Substitutions in a minibinder against a bacterial oxidoreductase

The target was a bacterial pyridine nucleotide-disulfide oxidoreductase.

Target sequence: MQFTYISLDDFRIVRDGLLGDGKRSTRDRQNVPYSVFMTPPLSRVGLTEEQARASGATVQVVTLPVAAIPRARVMNDTRGVLKAVVDVNTQRIVGGSLLCVDSHEMINIVKTVMDADLPYTVLRDQIFTHPTMSESLNDLFSLIK

Starting binder sequence: GLLDILEFLLKALSDAEDDENKEEYLEQIYQQMQQYMKENDLDDADKIYLYNLYQFMKSFSKDELDVFKEVLEYQLENDGDDDFFKFFDDDQ

All structures here were modelled rather than measured, so every effect on binding is a prediction.

In round 1, when Gln55Glu was introduced into the binder's third helix, the predicted complex was about as tight as before. Glutamine had only grazed the target's Arg44, Thr48 and Gln51, and glutamate merely brushed Arg44 and Gln51. The pose shifted, but the new charge formed no salt bridge with the arginine. The starting sequence remained the working design.

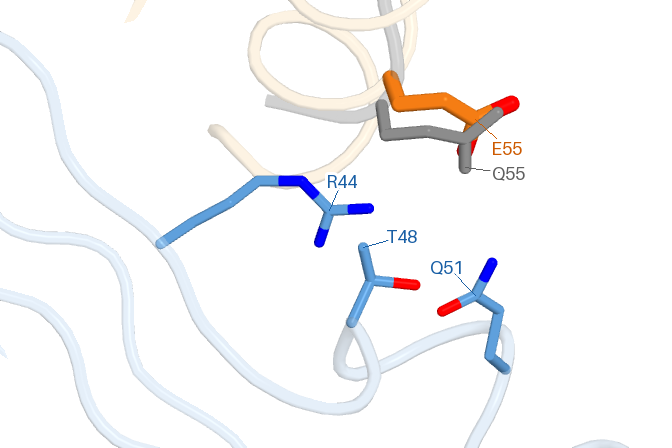
Gln55Glu is shown with the old side chain in gray, the new in orange, and target Arg44, Thr48 and Gln51 in blue. Here and below, any dashes link polar atoms that lie close in one sampled model; the description keeps to bonds found in a majority of the models.

Round 2 predicted that, should the binder carry Glu27Asp + Gln75Asn + Asp82Asn, its affinity would rise. Position 27 had no lasting target contact before or after. In helix 4, Asn75 preserved glutamine's contacts with target Met38 and Thr39. Loop residue 82, previously unengaged, now hydrogen-bonded to target Thr39 and the Phe37 backbone, and in the shifted pose binder Phe84 met Phe37. An amide can donate hydrogen bonds where a carboxylate cannot, which may have helped, though no substitution was tested alone. All three were carried forward.

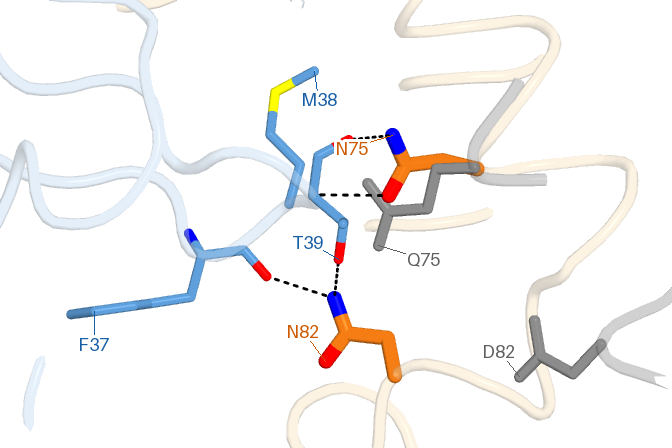
Gln75Asn + Asp82Asn is shown with target Phe37, Met38 and Thr39.

Under Glu64Asp, in round 3, predicted binding was far worse. Glu64 in helix 4 had formed a salt bridge with target Lys83 and a hydrogen bond with Thr63, whereas the variant could not be placed reliably. Aspartate keeps the charge but is one carbon shorter, suggesting that reach mattered here. Glu64 stayed.

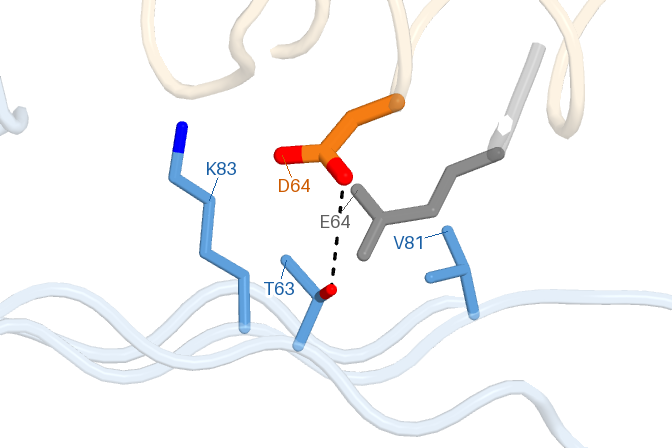
Glu64Asp is shown with target Thr63, Val81 and Lys83.

Computationally, the binder carrying Asn52Gln in round 4 bound more favorably than the working design. Asparagine, in helix 3, had touched target Tyr34 and hydrogen-bonded to Arg44. With the pose shifted, glutamine lay against target Leu18, Tyr34 and Val36 and made a backbone hydrogen bond with Tyr34, while binder Gln55 gained bonds to Tyr34 and Arg44. The longer side chain probably seated the helix better on this largely nonpolar patch. It joined the working design.

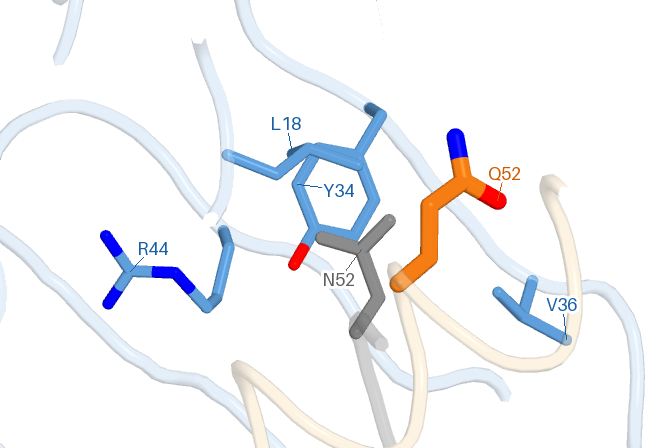
Asn52Gln is shown with target Leu18, Tyr34, Val36 and Arg44.

Carrying Ser59Gly, in round 5, the binder was impaired in predicted binding. Glycine retained the backbone hydrogen bond to target Lys83 but lost serine's bonds to Arg44 and Ser97. The missing hydroxyl, or added flexibility in helix 3, could explain the decline. Serine was retained.

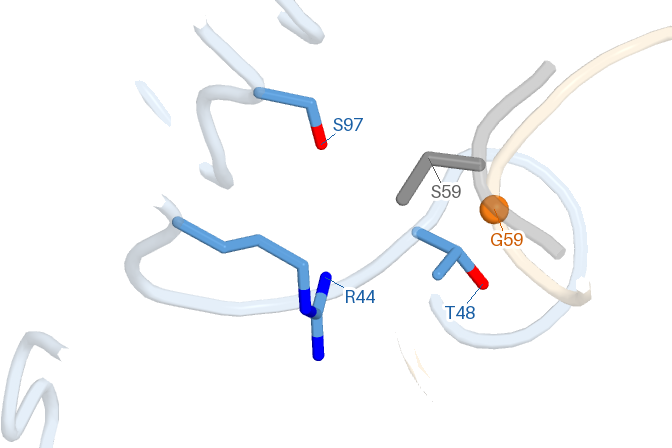
Ser59Gly is shown with target Arg44, Thr48 and Ser97.

When Phe56Tyr + Glu64Phe + Asp91Ser was introduced in round 6, the modelled complex was far weaker, with no dependable arrangement. Phe56 in helix 3 had nestled among target Leu42, Arg44, Ser97, Leu98 and Leu99, while binder Asp91 had no stable contact. Removing the salt bridge to target Lys83 and adding a hydroxyl among leucines were both plausible costs, but could not be separated. The set was dropped.

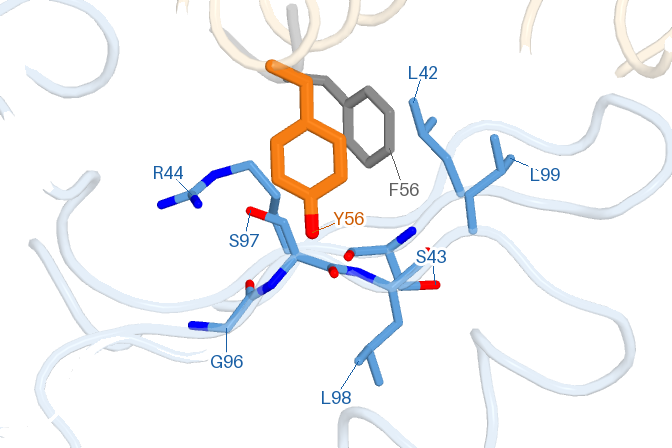
Phe56Tyr is laid onto the earlier design's pose, near target Leu42, Arg44, Ser97, Leu98 and Leu99.

Round 7 predicted that, should the binder carry Phe68His + Asn82Phe, its affinity would fall steeply. No convincing complex emerged. Histidine put a more polar ring where helix 4 had rested against target Met38, and phenylalanine removed the amide that had bonded to target Phe37 and Thr39. Either might have been responsible, and neither was kept.

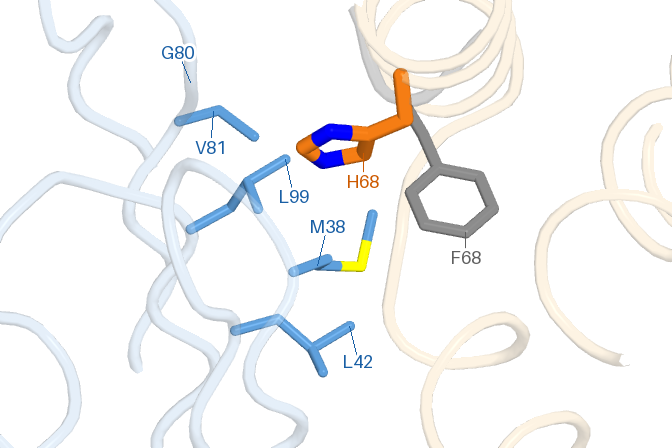
Phe68His is laid onto the earlier design's pose, near target Met38, Leu42 and Leu99.

Under Tyr49Phe, in round 8, computed binding was worse. Both rings, on helix 3, touched target Val36, so the direct contact did not explain the result. Elsewhere some contacts formed, but binder Leu2 parted from target Val36, and binder Leu53 from target Leu42. Tyrosine stayed.

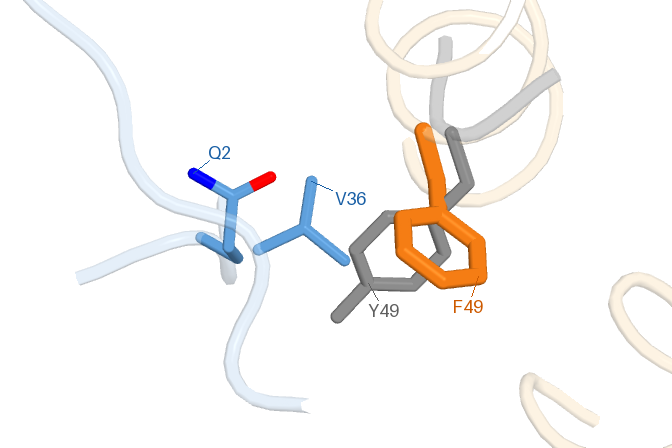
Tyr49Phe is shown with target Gln2 and Val36.

Computationally, the round 9 binder, carrying Phe68Leu, compared unfavorably with the working design. Phenylalanine had pressed against target Met38, but leucine only skimmed Met38, Leu42 and Leu99. Binder Gln55 also lost its hydrogen bonds to target Tyr34 and Arg44. Hydrophobic character alone seemed insufficient without the ring's size and shape, and Phe68 was retained.

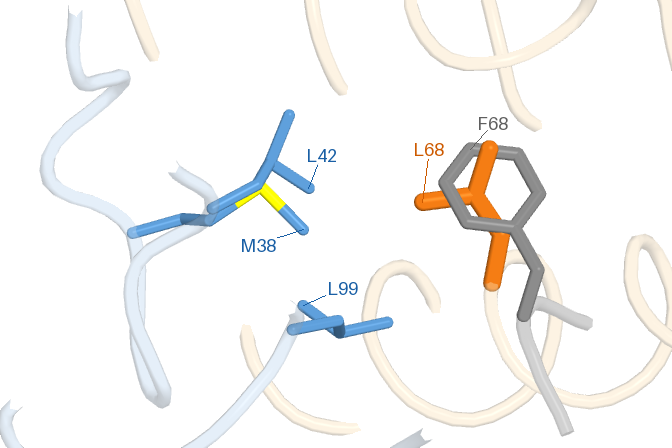
Phe68Leu is shown with target Met38, Leu42 and Leu99.

Carrying Ile48Val + Phe60Tyr, in round 10, the binder had poorer predicted binding than the working design. The smaller valine in helix 3 still met target Phe11 but no longer reached Val14. Loop residue Tyr60 kept phenylalanine's contacts with target Val81, Lys83 and Ser97 and added hydrogen bonding to Ser97, while binder Val71 lost touch with target Leu99. The new bonds apparently did not offset the other changes, and the pair was discarded without either being singled out.

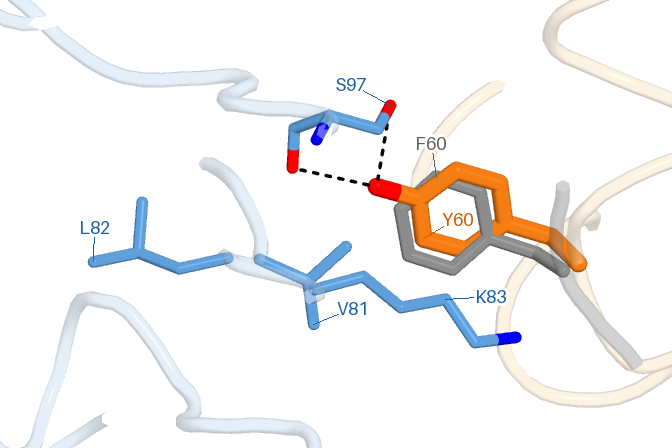
Phe60Tyr is shown with target Val81, Leu82, Lys83 and Ser97.

When Tyr51Arg + Glu64Pro + Phe88Leu was introduced in round 11, the predicted complex was much weaker, and its geometry uncertain. Tyr51 had lain against target Phe11, Arg15 and Leu19, whereas binder Phe88 had no persistent contact. Arginine may have been repelled by target Arg15, and proline both removed the partner of target Lys83 and risked distorting helix 4. None was adopted.

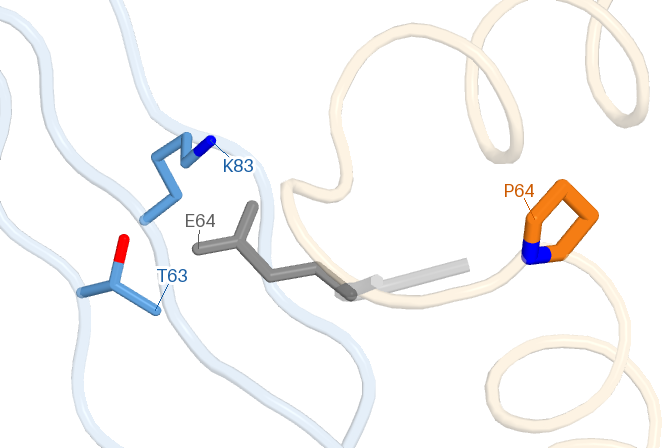
Glu64Pro is laid onto the earlier design's pose, near target Thr63 and Lys83.

Round 12 predicted that, should the binder carry Ile48Phe + Phe56Leu + Phe85Tyr, its affinity would drop sharply. The pose moved, and position 48 exchanged target Phe11 and Val14 for Tyr34. Of the pocket that had held the ring at 56, leucine engaged only target Leu42. In helix 5, residue 85 left target Met38 and scarcely reached Phe37. Poorer packing at several sites probably contributed, and the working design stood.

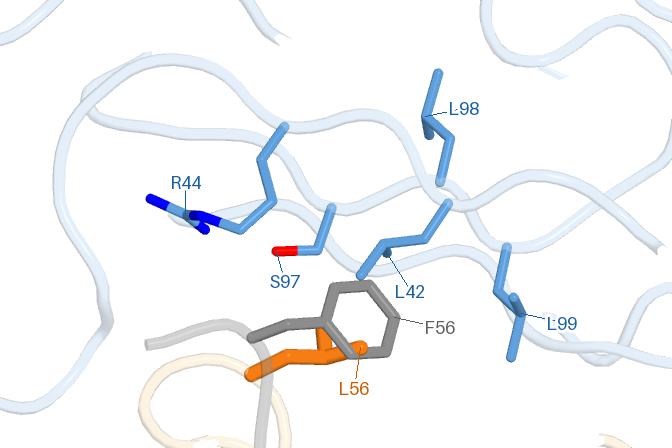
Phe56Leu is shown with target Leu42, Arg44, Ser97, Leu98 and Leu99.

Under Phe56Ile, in round 13, modelled binding was worse. Isoleucine contacted target Tyr34, Leu42 and Arg44 but missed the strand from Ser97 to Leu99. This lone substitution suggested that the phenyl ring spanned the pocket in a way a shorter, branched side chain could not. Phe56 stayed.

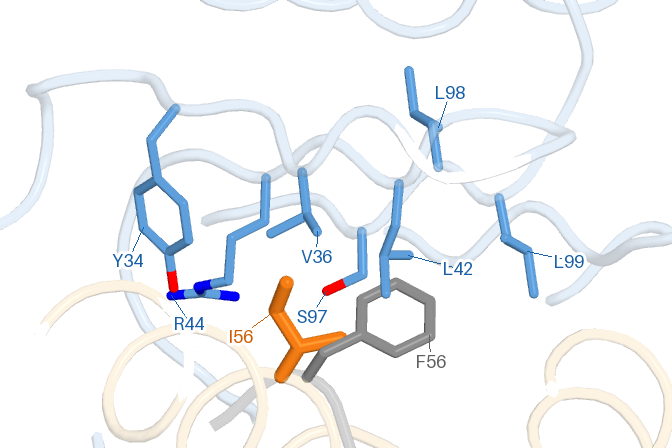
Phe56Ile is shown with target Tyr34, Leu42, Arg44, Ser97, Leu98 and Leu99.

Computationally, the binder carrying Phe68Tyr + Phe85Leu in round 14 bound far less favorably than the working design, and found no reliable placement. Both phenylalanines had leaned on target Met38. An added hydroxyl on one side and a lost ring on the other may have spoiled this nonpolar cluster, though their shares were unknown. Both were rejected.

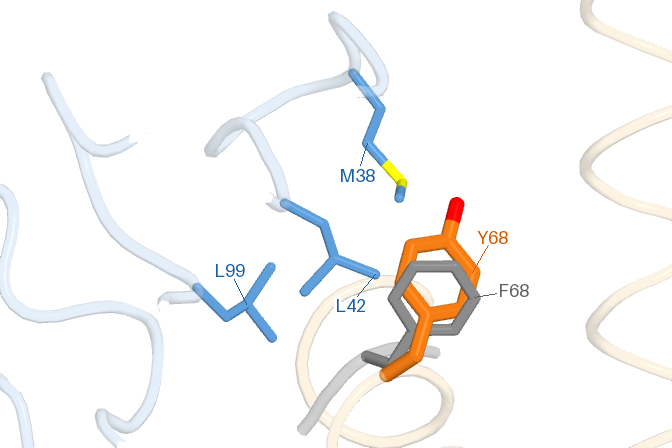
Phe68Tyr is shown with target Met38, Leu42 and Leu99.

Carrying Tyr49Arg + Tyr51Glu, in round 15, the binder was essentially unchanged in predicted binding. Arg49 still touched target Val36, presumably through its hydrocarbon stem, while Glu51 gave up tyrosine's contacts with target Phe11, Arg15 and Leu19. Either that patch contributed little or the substitutions offset each other. The pair was not carried forward.

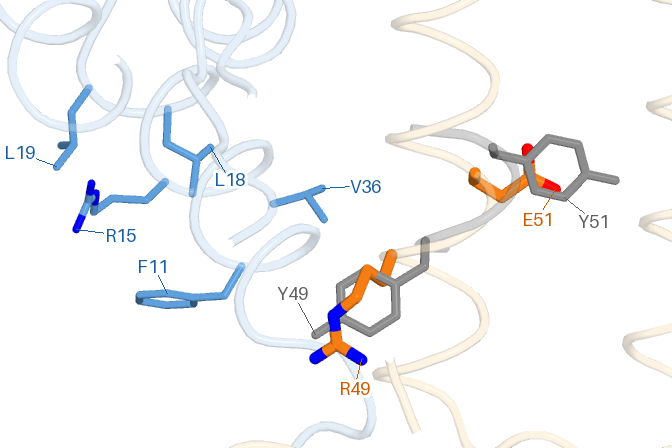
Tyr49Arg + Tyr51Glu is shown with target Phe11, Arg15, Leu19 and Val36.

When Gln55Asp + Lys58Asn was introduced into helix 3 in round 16, the predicted complex was tighter. Aspartate gave up glutamine's contacts with target Leu18 and Thr48, but kept a hydrogen bond to Tyr34 and formed a salt bridge with Arg44. Asn58 lost lysine's salt bridge to target Glu50, which paired with binder Lys22 instead. Better charge pairing was a plausible cause, although neither substitution was isolated. Both were kept.

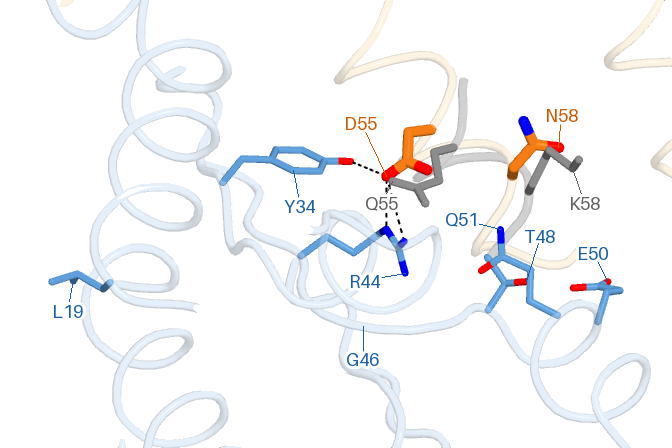
Gln55Asp + Lys58Asn is shown with target Tyr34, Arg44, Thr48 and Glu50.

The best design overall carried Glu27Asp + Asn52Gln + Gln55Asp + Lys58Asn + Gln75Asn + Asp82Asn. It was predicted to bind far better than the start, with a confidently modelled interface.

Final binder sequence: GLLDILEFLLKALSDAEDDENKEEYLDQIYQQMQQYMKENDLDDADKIYLYQLYDFMNSFSKDELDVFKEVLEYNLENDGDNDFFKFFDDDQ

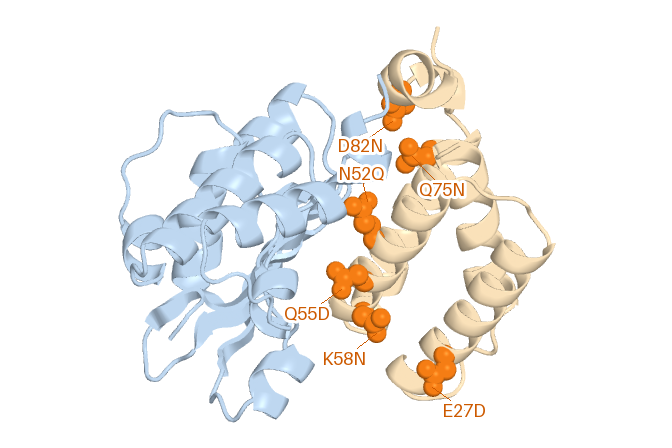
The whole final complex is shown with the target in pale blue, the binder in pale orange, and side chains that differ from the start as orange spheres.

For this target, the predictions favored a nonpolar core carried mainly by binder helices 3 and 4. Phenylalanine was preferred at 56, between target Leu42 and the Ser97 to Leu99 strand, and at 68, against target Met38. Around that core they favored polar side chains of suitable length: Glu64 for target Lys83, Gln52 for target Tyr34 and Val36, and Ser59 for target Ser97. Asp55 facing target Arg44 and Asn82 facing the target's Phe37 to Thr39 loop were also favored, though only within combinations.

The predictions argued against shortening or removing the acid at binder position 64, swapping either core ring for an aliphatic side chain, and placing glycine at 59 or phenylalanine at 49. Every combination with a more polar ring at 56 or 68 also fared badly, so plain phenylalanine remained the best-supported choice at both.